Side chain substitutions in a minibinder against FrmR

The target was the transcriptional repressor FrmR from Pseudomonadota.

Target sequence: MPSTPEEKKKVLTRVRRIRGQIDALERSLEGDAECRAILQQIAAVRGAANGLMAEVLESHIRERLTEMTATAAKSANPLTTLLNWFEPILNS

Starting minibinder: KFLFPATKAVLRIAKKARAEGASRIYLKKALALLKRLRERLEERSEPRAKELLKKVKKAIREVEEDLS

Co-folded model of the target and the binder:
Amino acid sequence: MPSTPEEKKKVLTRVRRIRGQIDALERSLEGDAECRAILQQIAAVRGAANGLMAEVLESHIRERLTEMTATAAKSANPLTTLLNWFEPILNS
Amino acid sequence: KFLFPATKAVLRIAKKARAEGASRIYLKKALALLKRLRERLEERSEPRAKELLKKVKKAIREVEEDLS
Repeated sequence: MPSTPEEKKKVLTRVRRIRGQIDALERSLEGDAECRAILQQIAAVRGAANGLMAEVLESHIRERLTEMTATAAKSANPLTTLLNWFEPILNS
Repeated sequence: KFLFPATKAVLRIAKKARAEGASRIYLKKALALLKRLRERLEERSEPRAKELLKKVKKAIREVEEDLS
């Protein structure tokens, strides 16, 4: 999760942008917007959500690497431990 | 379902770590993640996976050079 004020601010900025995009999409649907315009707005929201996901994952993975680097002496197989932690993120 | 965003995240982590002079221990862990991502991306045939695989292979070379 975002562990610093700077990381949290970046994530929240992305969330607020997505909220604004959803508001704009709602207004377009209430009006007479053409299907192509609506699809383009949806695609923009999807792209923004993908960016948000990558930002959250970056914070999550960076935090884990920092933790494991600080505690390297505790694990007999630190790389195996890291990869076992990482695998569920890739498999879900 | 997170293979592609996780790949992008690890690429950014590795790039930042190299730029900031991260420790060898940190770089070795980032390298292990990159190598696992390479394996998983090689299983996929989508154009996006092939694009990311190229970036991952480049990142692996760069980190290995730093560690050599």

Every structure and binding outcome here came from prediction, and nothing was measured.

The first mutant carried K1S, in the binder's opening loop. Lys1 had rested against target Ser92, sharing a backbone hydrogen bond with it. Predicted binding was stronger, and this mutant became the template for further substitutions. Ser1 kept that bond and added another to the backbone of target Leu90, while binder Phe2 gained a backbone bond to target Ile89. The smaller residue may have let the two chain ends fit together more closely.

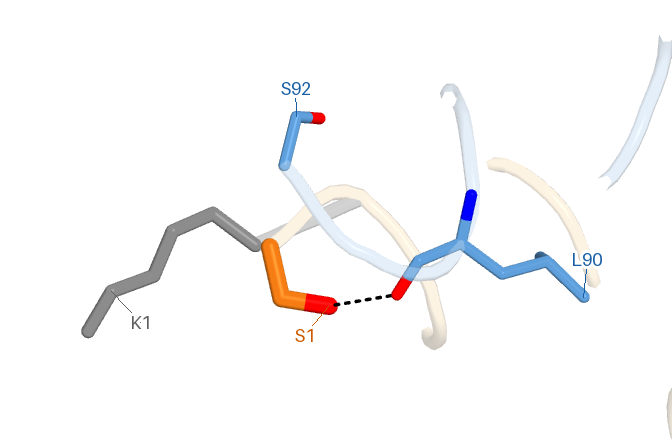
K1S beside target Leu90 and Ser92, with the old side chain gray, the new one orange and target residues blue. Throughout, dashed lines are the polar contacts of just the one model drawn; only those that persist from model to model count as bonds in the text.

A30I changed an alanine in the binder's second helix that had no steady contact with the target. The mutant was predicted to bind better and became the template. Ile30 only grazed target Leu65, and the newly gained hydrogen bonds dropped out, so the contacts did not explain the improvement.

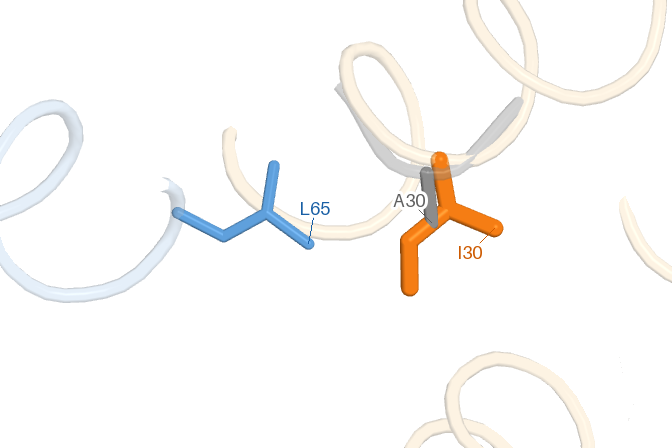
A30I with target Leu65.

In the first helix, K8V replaced a lysine that also lacked a steady partner. Predicted binding strengthened, and K8V joined K1S and A30I in the template. Val8 settled against target Ala54, probably extending the nonpolar contact surface.

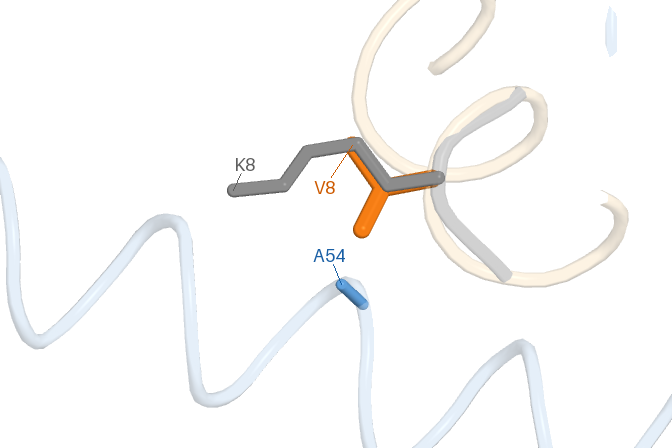
K8V with target Ala54.

R36K altered a second-helix arginine that lay against target Leu83 and formed a salt bridge with Glu87. Predicted binding was about the same, so the template kept arginine. Lys36 preserved both interactions and also leaned on target Phe86 and Glu87, suggesting that either long, positive side chain could serve.

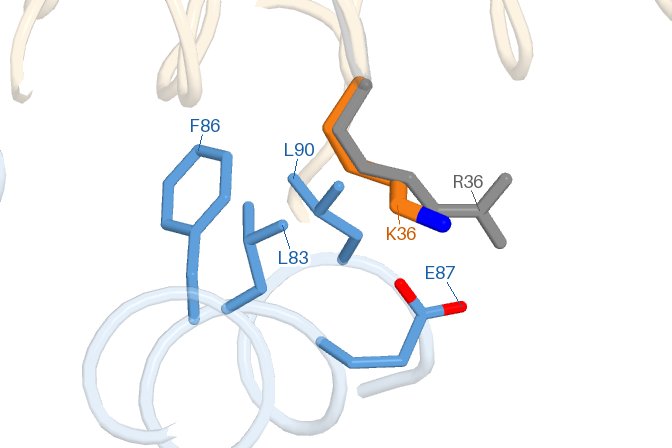
R36K with target Leu83, Phe86, Glu87 and Leu90.

One turn away, L33F replaced a leucine seated among target Leu65, Leu82 and Phe86. This mutant was predicted to bind worse and was set aside. Phe33 kept those partners and reached target Ile61, Leu83 and Trp85. Binder Lys29 also gained contacts, though Arg36 lost its hold on target Leu83. The ring may have fitted the patch awkwardly despite touching more of it.

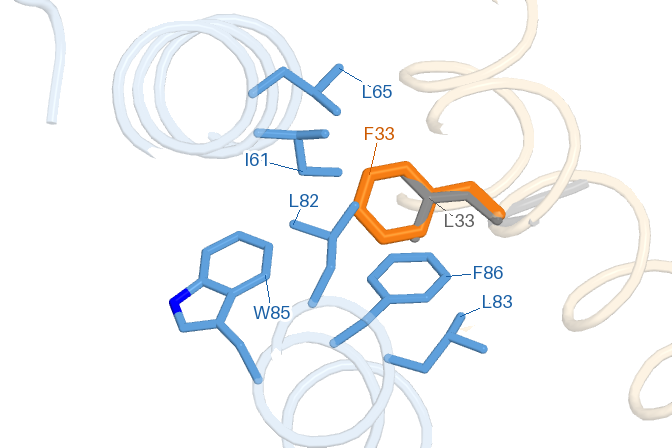
L33F with target Ile61, Leu65, Leu82, Leu83, Trp85 and Phe86.

I13V shortened a first-helix side chain that touched target Glu58, Ile61 and Arg62. There was little change in predicted binding, and the template stayed as it was. Val13 reached only Glu58, so the other contacts appeared dispensable.

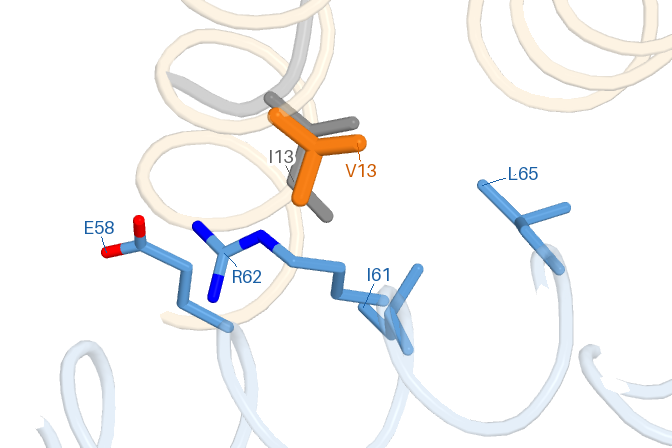
I13V with target Glu58, Ile61, Arg62 and Leu65.

Back in the opening loop, F2R replaced a phenylalanine that contacted target Met53, Ile89 and Ser92, with a backbone hydrogen bond to the last. The mutant was predicted to bind about as well as the template and was not adopted. Arg2 touched the same residues without that bond, its long carbon stem perhaps standing in for the ring.

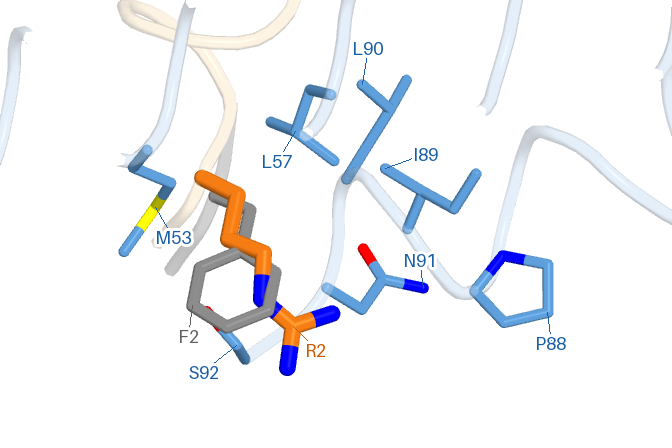
F2R with nearby target residues, including Met53, Ile89 and Ser92.

R12T removed a first-helix arginine that formed salt bridges with target Glu55 and Glu58 while sitting near the like charge of target Arg14. Predicted binding was weaker, and arginine stayed. Thr12 still touched Glu58, which gained a salt bridge to binder Lys16. Leaving position 12 without any polar bond to this acidic patch may have been the cost.

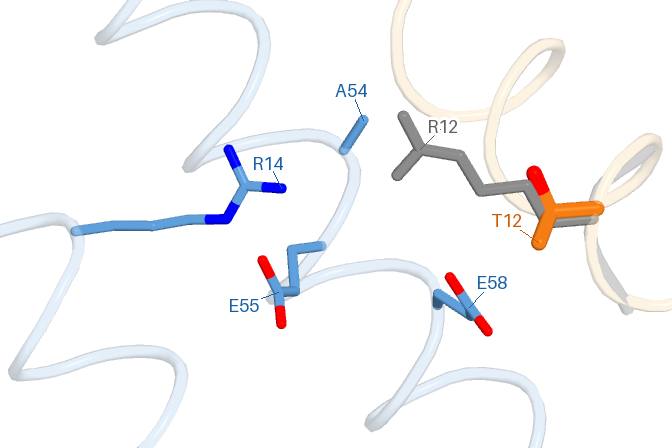
R12T with target Arg14, Ala54, Glu55 and Glu58.

L37I moved the branch point of a second-helix side chain that met target Phe86 and Leu90. Predicted binding held roughly steady, leaving the template unchanged. Ile37 retained only Phe86, and binder Ser1 gained a hydrogen bond to the backbone of target Ser92. A similar hydrophobic residue seemed sufficient.

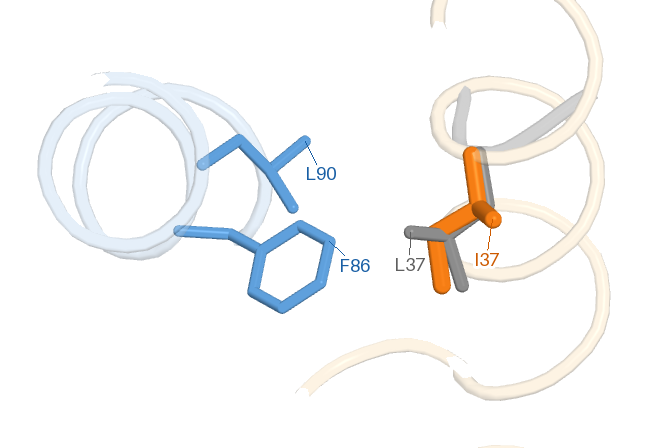
L37I with target Phe86 and Leu90.

R12N returned to the arginine that bridged target Glu55 and Glu58. The mutant roughly matched the template in predicted binding and was not carried forward. Asn12 formed a hydrogen bond with Glu58, and binder Lys16 again paired with that glutamate. Since threonine had made no such hydrogen bond, a direct polar link from position 12 may have mattered more than a positive charge.

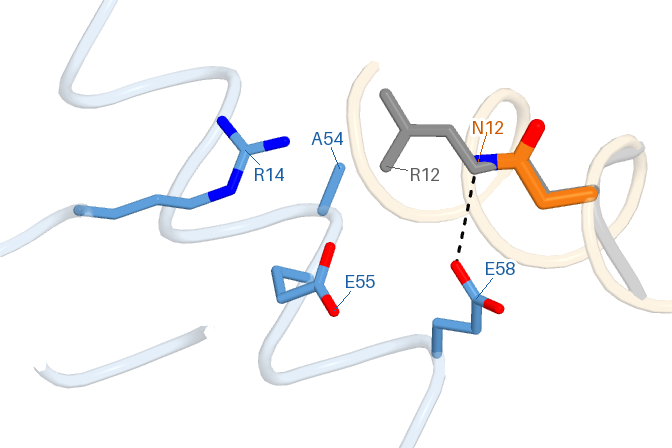
R12N with target Arg14, Ala54, Glu55 and Glu58.

A9S added a hydroxyl to a first-helix alanine nestled against target Leu57 and Glu58. The mutant was predicted to bind worse, so alanine remained. Ser9 kept both contacts and made hydrogen bonds to the target backbone at Ala54 and Glu58. Those bonds may not have repaid the cost of taking a hydroxyl out of water.

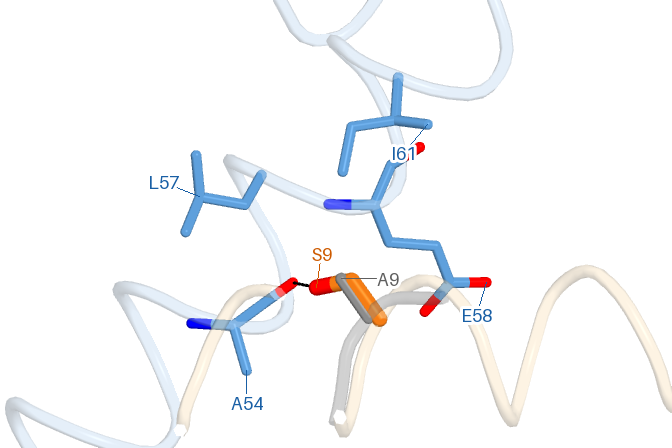
A9S with target Ala54, Leu57, Glu58 and Ile61.

A9H put an imidazole ring where the same methyl group had met target Leu57 and Glu58. Predicted binding was far weaker, and the substitution was dropped. The binder could not be placed reliably on the target, leaving no new contacts to interpret. Histidine was plausibly too large and polar for the space.

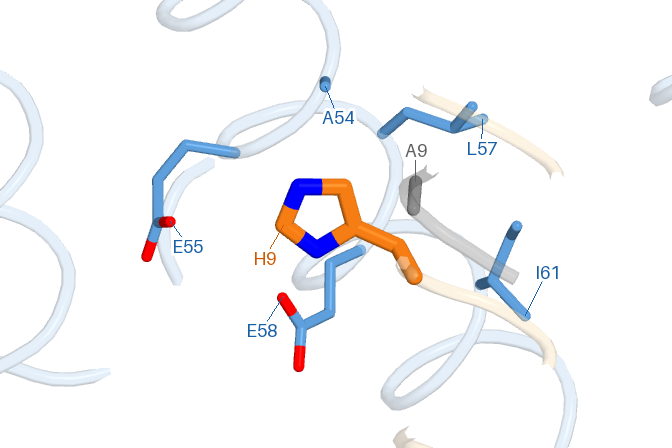
A9H with target Ala54, Glu55, Leu57, Glu58 and Ile61.

L33N exchanged the leucine touching target Leu65, Leu82 and Phe86 for an amide of similar size. This mutant was predicted to bind much worse than the template. Asn33 still met Leu82 and Phe86, but both it and binder Lys29 lost target Leu65. A polar group probably suited this oily patch poorly, and together with L33F the result suggested a need for both hydrophobicity and a matching shape.

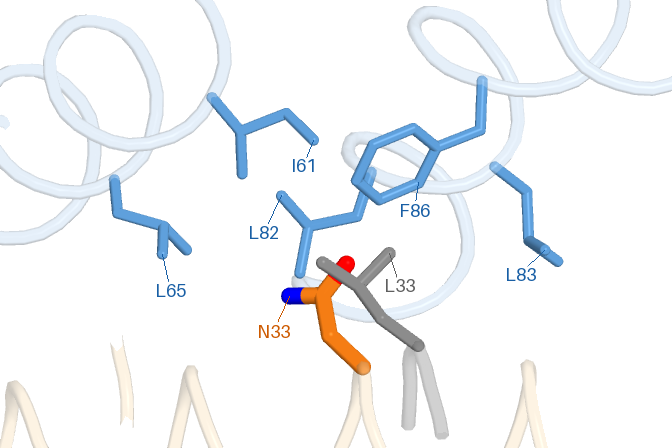
L33N with target Ile61, Leu65, Leu82, Leu83 and Phe86.

Near the start of the first helix, P5W replaced a proline lying against target Met53, Ala54 and Leu57. Predicted binding weakened sharply, and the template kept proline. Trp5 touched target Asn50 and Met53 but not Ala54 or Leu57, and binder Ser1 lost its backbone bond to target Ser92. The bulky indole likely disturbed the seating of this end of the binder.

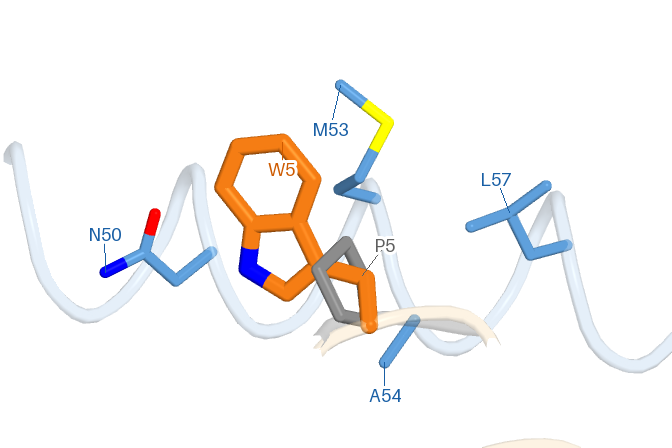
P5W with target Asn50, Met53, Ala54 and Leu57.

A9Q placed a long, flexible amide at the alanine next to target Leu57 and Glu58. The outcome was far weaker predicted binding than the template's. Gln9 merely brushed target Ile61, while binder Pro5 and Val8 both lost target Ala54, and Pro5 also lost Leu57. This suggested that extra bulk at position 9 pushed the helix out of place.

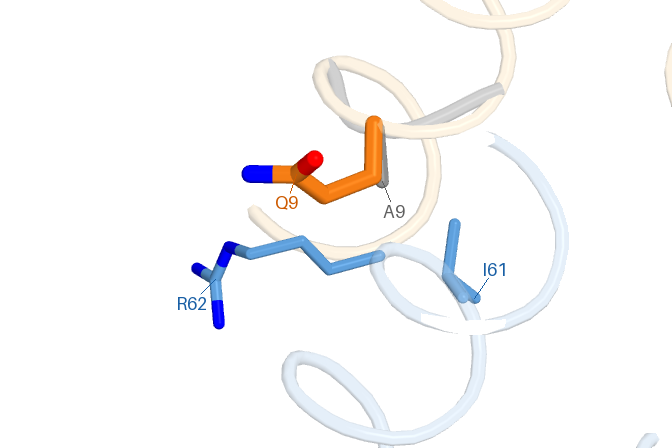
A9Q with target Ile61 and Arg62, the old binder overlaid on the new pose.

P5S put a small polar residue in place of the proline that touched target Met53, Ala54 and Leu57. Predicted binding was essentially unchanged, and the template stood. Ser5 held on to Met53 and Ala54. Set beside P5W, this implied that compactness counted for more than the proline ring itself.

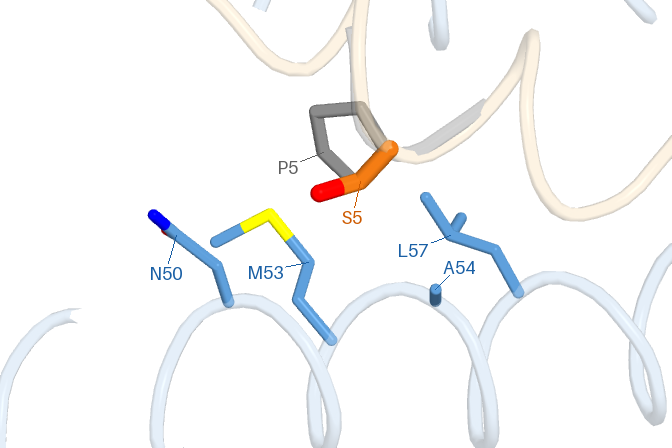
P5S with target Asn50, Met53, Ala54 and Leu57.

R12P introduced proline at the arginine paired with target Glu55 and Glu58. The mutant was predicted to bind far worse and was discarded. Pro12 made only glancing contact with Glu58, and binder Phe2, Pro5 and Val10 lost target Ser92, Leu57 and Phe86 respectively, although Val10 picked up Ile61. Besides removing the polar link, proline probably distorted the middle of the helix, since it cannot donate a backbone hydrogen bond.

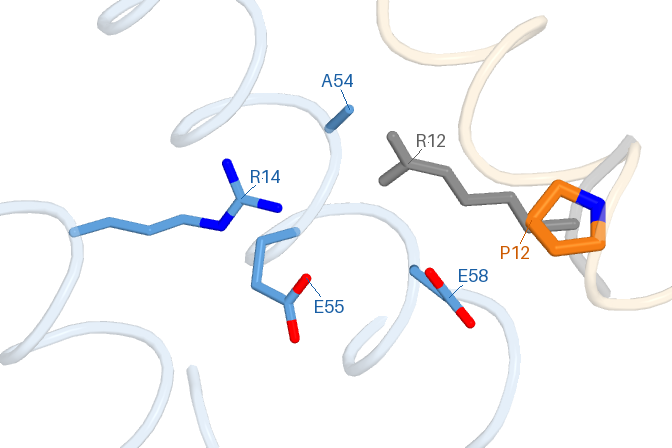
R12P with target Arg14, Ala54, Glu55 and Glu58.

The best design of the series combined K1S, A30I and K8V. It was predicted to bind far better than the starting minibinder, with a confidently modelled interface.

Final sequence: SFLFPATVAVLRIAKKARAEGASRIYLKKILALLKRLRERLEERSEPRAKELLKKVKKAIREVEEDLS

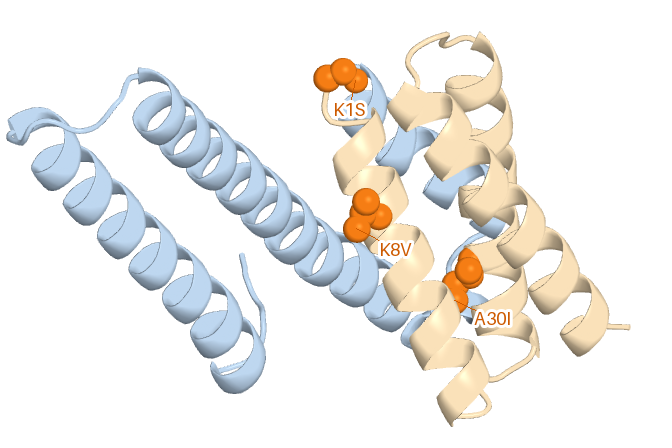
The whole final complex, with the target pale blue, the binder pale orange and the side chains changed by K1S, K8V and A30I as orange spheres.

Against FrmR, the predictions favored a first helix with compact side chains facing target Met53, Ala54 and Leu57: proline or serine at binder position 5, valine at 8 and especially alanine at 9, where every replacement tried fared worse. Binder position 12 did best with arginine or asparagine, each able to bond with target Glu58. In the opening loop, serine was preferred to lysine at position 1, beside the end of the target chain.

On the second helix, the predictions favored Leu33 in the hydrophobic patch formed by target Leu65, Leu82 and Phe86, and isoleucine over alanine at position 30, for unclear reasons. Arginine or lysine at binder position 36 paired with target Glu87, as did binder Arg40, which was never varied. Positions 2, 13 and 37 tolerated the substitutions tried. The changes to avoid, as modelled, were a bulky ring at 5, added size or polarity at 9, threonine or proline at 12, and an aromatic or polar replacement at 33.